The binder covers a mostly helical surface of its target, an Enterobacterales protein containing a lysozyme inhibitor LprI-like N-terminal domain. This surface includes a short loop and mixes charged side chains with nonpolar ones.

Target sequence: MVRYFLNCIFGAALSTFAINVYAELNSGSIVENKEVAACIAKGGDNDSECLSSVSKMTEAKLNTAYQDKLKEISNYDYSQWWMGEKRQREEMKDAFIRSQELWLKYRQDYCKAASAGAEGIDGYSAIALSCQINMAIRRRDEIRMVHPDLSEG

Starting minibinder, 94 residues: GIYFDENGNLRLDYDKDDYDDPDIVATFFEVAALFVADDGDPDEAEKYLDQLADIAEEARRKGLISDEQFEEVEELLDEYSDEVEERRRRKRRR

Backbone model:
């Protein structure tokens, strides 16, 4: 590993350095995403396939988290709830479904606002996409926090 | 690019006859590794890093990346695996 760094400085060192720099750039900003930045730094205009890959992976993981949570909510043994009433159980599932519907609209408007200063500039699409990806990653975490069993939360 | 198939497994979709750029293929691995290493579940992150290692070996065998690029990808995957393990340890201490 140390020998490899010295002998492949343009190839291996650049890739390692670029990844570390992009990780630092992504701390704290919703319009900066390290995977998007890595695509752009390494690929120039061949970055469109790289960016599409990141976008598709992001949306697939979001949908998987959502569907897995729907299954958890649907399969839980609600006889363990203090009241356990049918209305309360149906209200949890309906509220969760509706929360995702509202969140998708929230993300679009939020990211439109967050990227507005870059409209018309080269790189606008990457800034807007970075926001979409970062919001989806945060939403996956929020989805994972919802449990019918409150002790799991 | 690299993305999840319908079964949730990673795959590489790259046609060397349509594109002839092994540097972009190596970039797919580096970016995918970065993406999956940040998974909040360390067991999922490790699973995907293992899948990327298998796919990178196949890509090298098919001539999609050079032996040097493969070594770089493997070193990167090892670094992310170490970071995932450290994150798992910190999570348990909280």
């Amino acid at each position: 590993m140390v020998r490899y760094f010295l002998n492949c400085i343009f190839g291996a060192a650049l890739s390692t350095f670029a990844i570390n720099v992009y990780a630092e750039l992504n701390s704290g900003s919703i319009v900066e995403n390290k995977e998007v930045a890595a695509c752009i730094a390494k690929g120039g205009d061949n970055d469109s396939e790289c960016l599409s890959s990141v976008s598709k992976m992001t949306e697939a993981k979001l949908n998987t988290a959502y569907q897995d949570k729907l299954k958890e909510i649907s399969n839980y043994d609600y006889s363990q709830w203090w009241m356990g009433e049918k209305r309360q159980r149906e209200e949890m599932k309906d509220a969760f479904i509706r929360s995702q519907e509202l969140w998708l609209k929230y993300r679009q408007d939020y990211c439109k606002a967050a990227s507005a200063g870059a409209e018309g500039i080269d790189g606008y699409s990457a800034i807007a996409l970075s926001c979409q990806i970062n919001m989806a990653i945060r939403r996956r975490d929020e989805i994972r926090m919802v449990h019918p069993d409150l002790s799991e939360g | 690019g690299i993305y999840f198939d319908e079964n949730g497994n990673l795959r590489l979709d790259y046609d060397k006859d349509d594109y002839d750029d092994p540097d972009i293929v190596a970039t797919f691995f580096e970016v995918a590794a970065l993406f999956v290493a940040d998974d909040g579940d360390p067991d999922e992150a490790e699973k995907y890093l293992d899948q990327l290692a298998d796919i990178a070996e196949e890509a090298r065998r098919k001539g999609l990346i050079s032996d040097e690029q493969f070594e770089e990808v493997e070193e990167l995957l090892d670094e992310y695996s170490d970071e995932v393990e450290e994150r798992r340890r910190r999570k348990r201490r909280r």

The binder meets the target through its first strand, its first helix and nearby loops. All structures and binding outcomes here are computed predictions, and none has been measured. Each round makes replacements in the parent sequence, meaning the best design so far.

## Round 1: positions 21 and 32

The replacements are D to H at position 21 and A to L at position 32. The binder's loop residue D21 hydrogen-bonds to target N46, while A32, on its first helix, grazes target M57.

For this variant, predicted affinity falls sharply. No reliable bound arrangement emerges, so a lost hydrogen bond and crowding by leucine are both only possibilities.

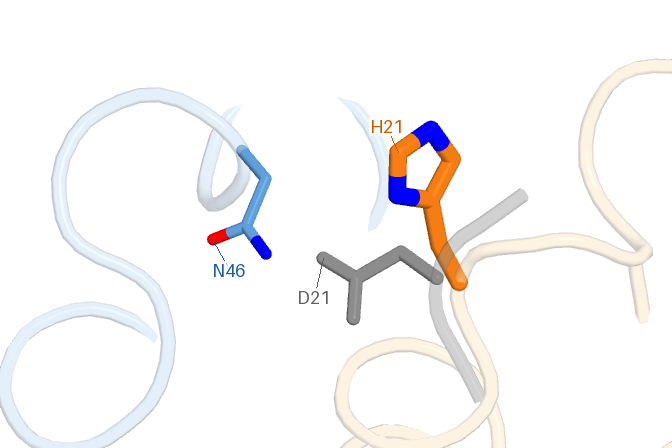
D to H at position 21, overlaid on the earlier pose near target N46, with the old side chain gray, the new one orange and target residues blue. These views use one predicted model apiece and draw its polar contacts as dashes; only those that persist from model to model count as bonds in the text.

## Round 2: position 27

This round tries T to Y at position 27, where the first helix rests against target K42.

The predicted outcome is a large loss of engagement. The binder cannot be placed with confidence, perhaps because a bulky ring does not fit where threonine sits.

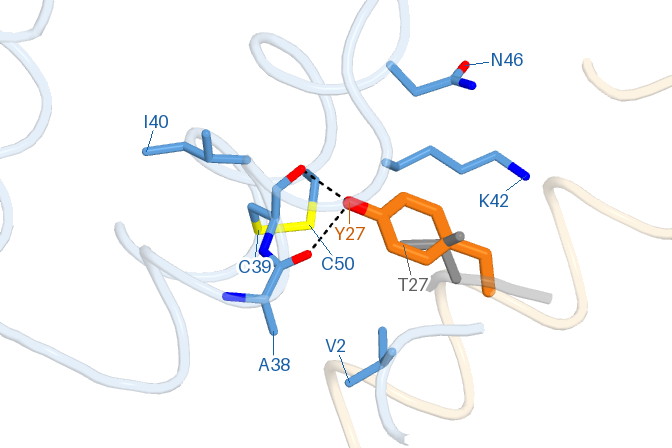
T to Y at position 27, among target residues including A38, C39, K42 and N46.

## Round 3: positions 2 and 35

I to L at position 2 accompanies F to Y at position 35. On the binder's strand, I2 makes a backbone hydrogen bond to target S53. On its helix, F35 lies against target E35, M57, T58 and K61.

The prediction: a much worse binder. Its pose is uncertain. Burying tyrosine's hydroxyl could be costly, but this round cannot separate the two replacements.

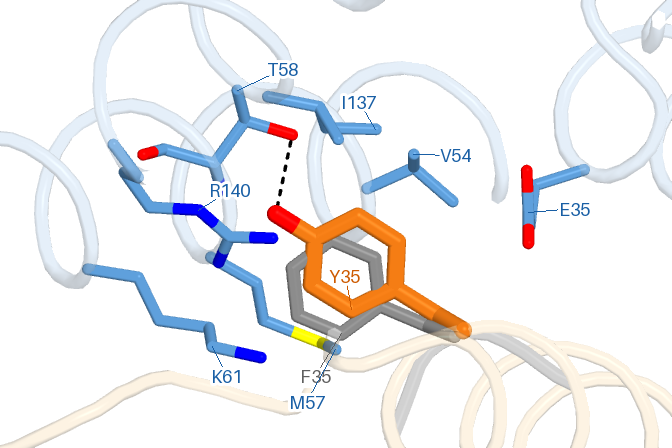
F to Y at position 35, with target residues including E35, M57, T58 and K61.

## Round 4: positions 3 and 38

Here Y to L at position 3 joins D to N at position 38. Binder Y3 leans on target K56. Binder D38 forms a salt bridge with target K34, close to the negative charge of target E35.

With both replacements, the binder is expected to bind far worse. There are no dependable contacts to inspect, and losing either the ring or the charge might be responsible.

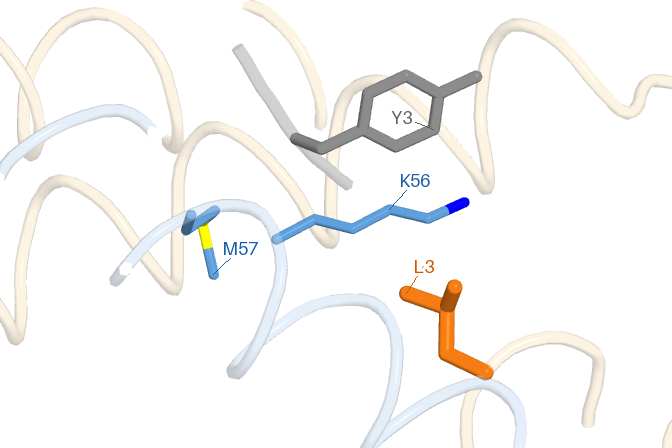
Y to L at position 3, overlaid on the earlier pose beside target K56 and M57.

## Round 5: position 38

The single replacement is D to A at position 38, the helix residue paired with target K34.

This binder is a much weaker predicted hit than the parent sequence, with no convincing pose. Alanine generally suits helices, so the missing salt bridge is the likelier cause. Asparagine in round 4 removes the same charge.

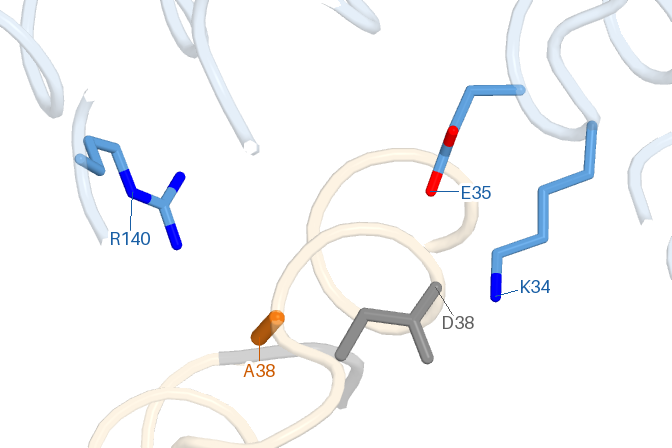
D to A at position 38, overlaid on the earlier pose near target K34, E35 and R140.

## Round 6: positions 28 and 41

F to K at position 28 comes with D to Y at position 41. Binder F28 presses against target E49 and C50, whereas binder D41, in a loop, has no consistent partner.

Bearing these replacements, the binder is predicted to bind much less strongly. Its placement is unresolved. Lost aromatic packing is a plausible reason, although position 41 may contribute.

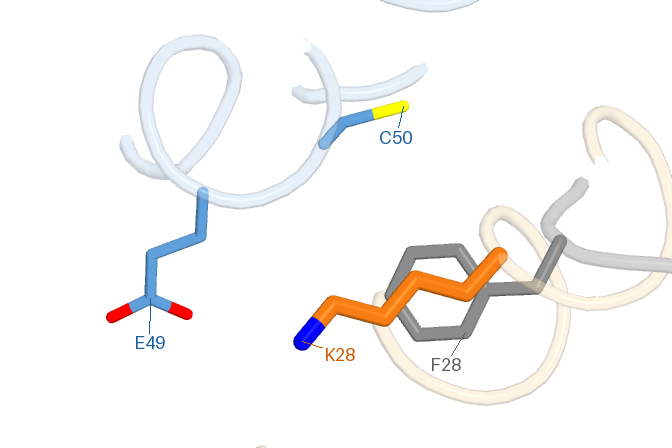
F to K at position 28, beside target E49 and C50.

## Round 7: position 2

Now I to L at position 2 is tried alone, at the strand residue whose backbone bonds to target S53.

Predicted affinity falls relative to the parent sequence. Leucine keeps the backbone bond, but binder D21 loses its hydrogen bond to target N46, so the altered branching may shift how the binder sits. The larger loss in round 3 suggests that tyrosine at position 35 adds harm there.

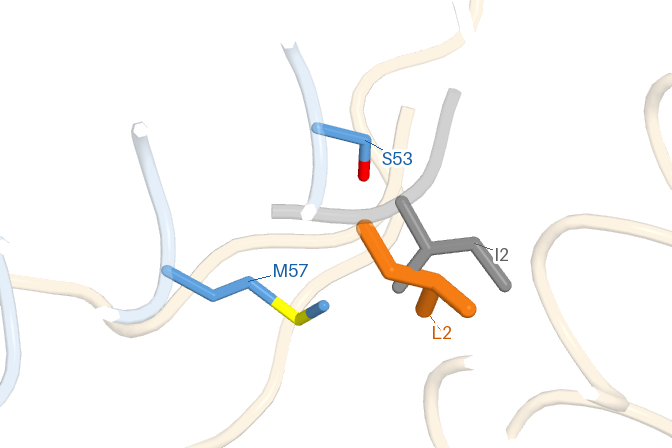
I to L at position 2, near target S53 and M57.

## Round 8: position 39

The replacement is D to S at position 39, a loop residue that forms salt bridges with target K61 and R140.

The computed result is a large loss of engagement, leaving no trustworthy pose. Neutral serine probably cannot stand in for a carboxylate that pairs with two positive side chains.

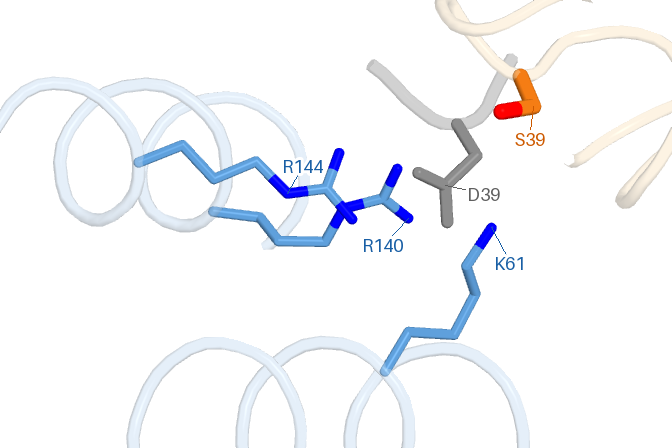
D to S at position 39, with target K61, R140 and R144.

## Round 9: positions 40 and 55

This round combines G to E at position 40, in a loop, with I to L at position 55, in the second helix. Neither original residue touches the target consistently.

The prediction: a better binder, which becomes the parent sequence. Binder L55 still makes no steady contact, and binder E40 sits near target D141, a like charge. These contacts do not explain the gain, and neither replacement can take sole credit.

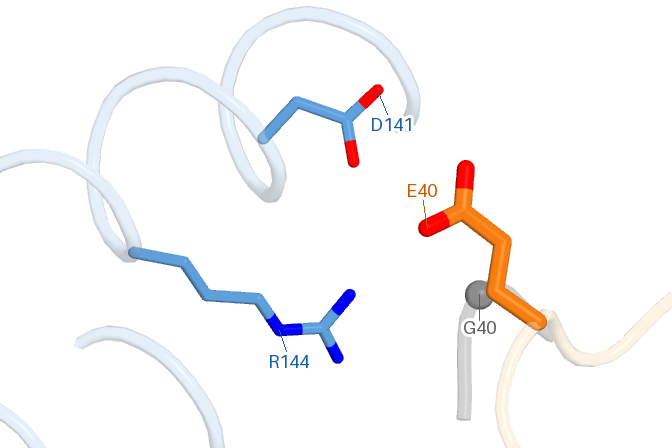
G to E at position 40, near target D141 and R144.

## Round 10: position 32

Next comes A to E at position 32, where alanine only brushes target M57.

If this replacement is made, the binder is expected to bind far worse. No clear pose is found. Light contact need not mean spare room, and glutamate's size or charge may be hard to accommodate.

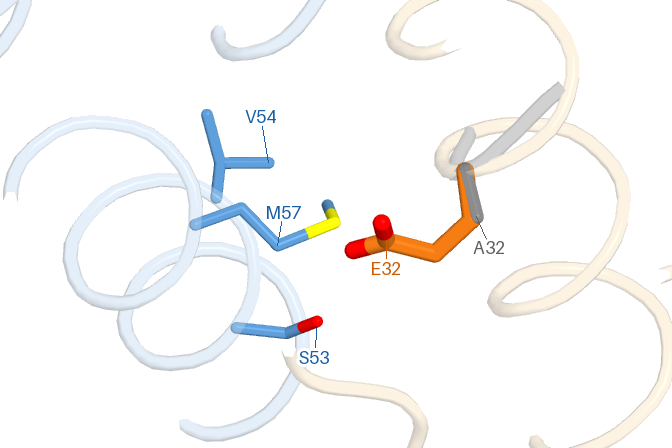
A to E at position 32, overlaid on the earlier pose by target S53, V54 and M57.

## Round 11: position 32

A to Q at position 32 replaces the same alanine beside target M57.

This variant is a far weaker predicted hit than the parent sequence, and it also lacks a reliable pose. Glutamine is neutral, so charge alone cannot explain both losses. Limited space fits both, as well as the leucine in round 1.

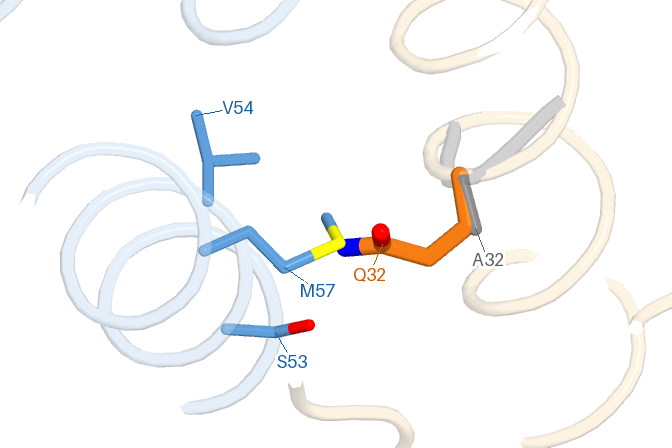
A to Q at position 32, overlaid on the earlier pose by target S53, V54 and M57.

## Round 12: position 34

The replacement is L to N at position 34, where the first helix lies across target K34 and E35.

Carrying asparagine, the binder is predicted to bind less strongly. The new residue touches only target K34. Packing also disappears between binder E30, V31 and F35 and target K42, A38 and E35, respectively. Leucine probably helps seat the helix by covering the nonpolar stems of charged side chains.

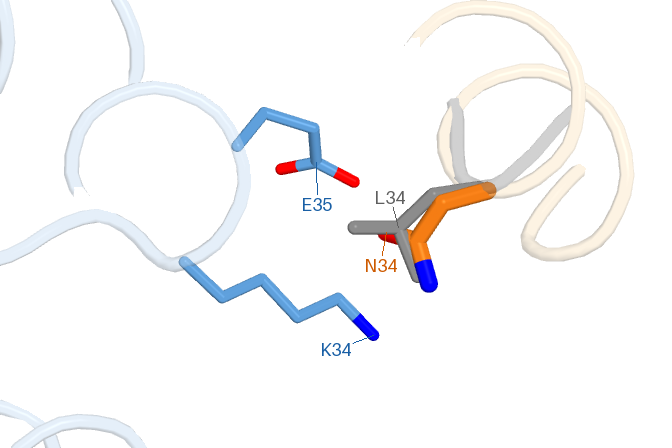
L to N at position 34, with the old binder overlaid on the new pose near target K34 and E35.

## Round 13: position 24

This round tries I to S at position 24, a first-helix residue resting on target N46.

Predicted affinity rises, and the variant becomes the parent sequence. Serine still touches target N46. Binder Y19 loses contact with target N46 and E49, while binder D20 approaches the like-charged target E49. A small polar residue may suit this polar target loop, though the contact changes offer no clear explanation.

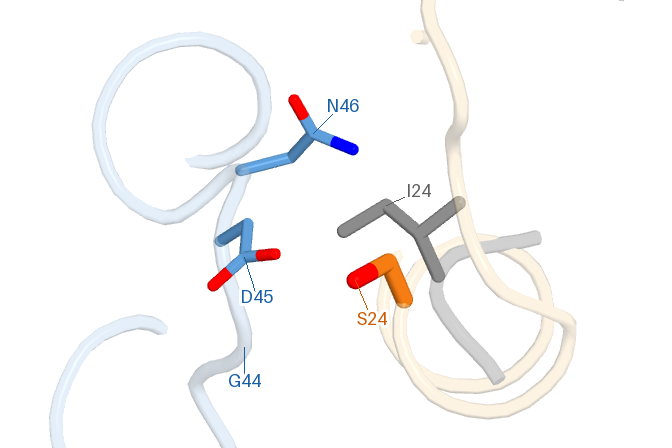
I to S at position 24, beside target G44, D45 and N46.

## Round 14: position 30

E to D at position 30 shortens the helix side chain that forms a salt bridge with target K42.

Predicted engagement is essentially unchanged, so the parent sequence keeps glutamate. Aspartate preserves the bridge and lies against the same lysine, suggesting that either length delivers the charge.

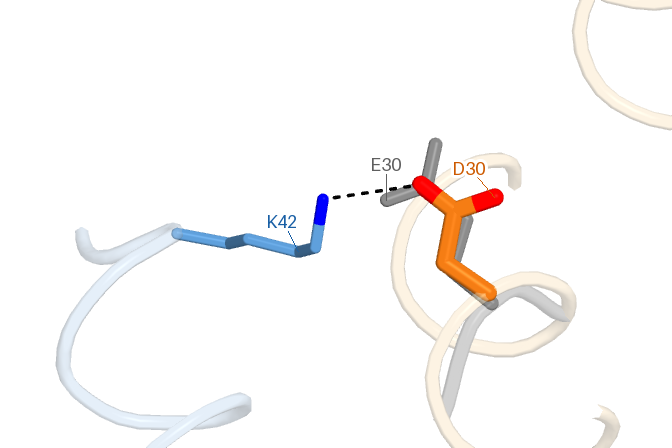
E to D at position 30, with target K42.

## Round 15: position 28

The replacement is F to Y at position 28, whose ring contacts target E49 and C50.

The prediction: a better binder, and the replacement is kept. Tyrosine retains the packing and adds a hydrogen bond to target N46, whose backbone now also bonds to binder S24. Binder D20 leaves target E49, although binder D21 now nears the like-charged target D45. The added hydrogen bonds probably account for the gain.

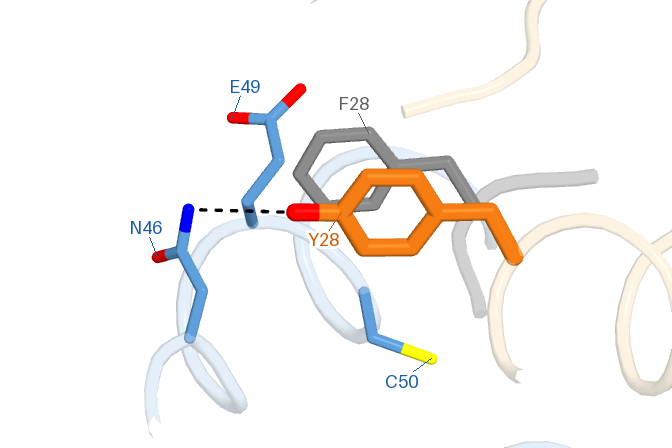
F to Y at position 28, with target N46, E49 and C50.

## What the target wants

The best design carries G to E at position 40, I to L at position 55, I to S at position 24 and F to Y at position 28. It is predicted to bind far better than the starting design, with a confidently modelled interface.

Final sequence: GIYFDENGNLRLDYDKDDYDDPDSVATYFEVAALFVADDEDPDEAEKYLDQLADLAEEARRKGLISDEQFEEVEELLDEYSDEVEERRRRKRRR

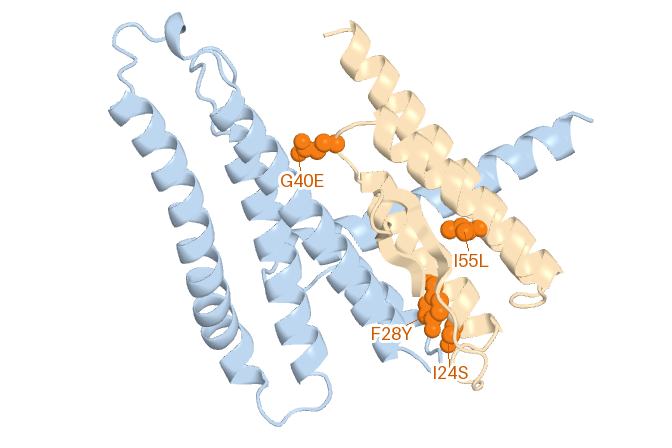
The final complex, with the target pale blue, the binder pale orange and side chains that differ from the start as orange spheres.

The predictions favor a nonpolar helix face, with binder V31, L34 and F35 covering the target around E35, C50 and M57. The strand adds binder F4 against target M57 and K61, and backbone bonds from binder G1 and I2. Near target N46, they favor a small polar residue at binder position 24 and a hydrogen-bonding aromatic ring at 28.

They also favor acidic side chains at binder positions 30, 38 and 39, facing target K42, K34 and K61, respectively. Binder E40 pairs with target R144 in the final model, though its separate contribution is untested.

On the binder, the predictions argue against enlarging A32, placing a bulky ring at 27, making L34 polar, replacing I2 with leucine, or removing the charge at 38 or 39. Lysine at 28 and tyrosine at 35 also look unfavorable, but that evidence comes from paired replacements.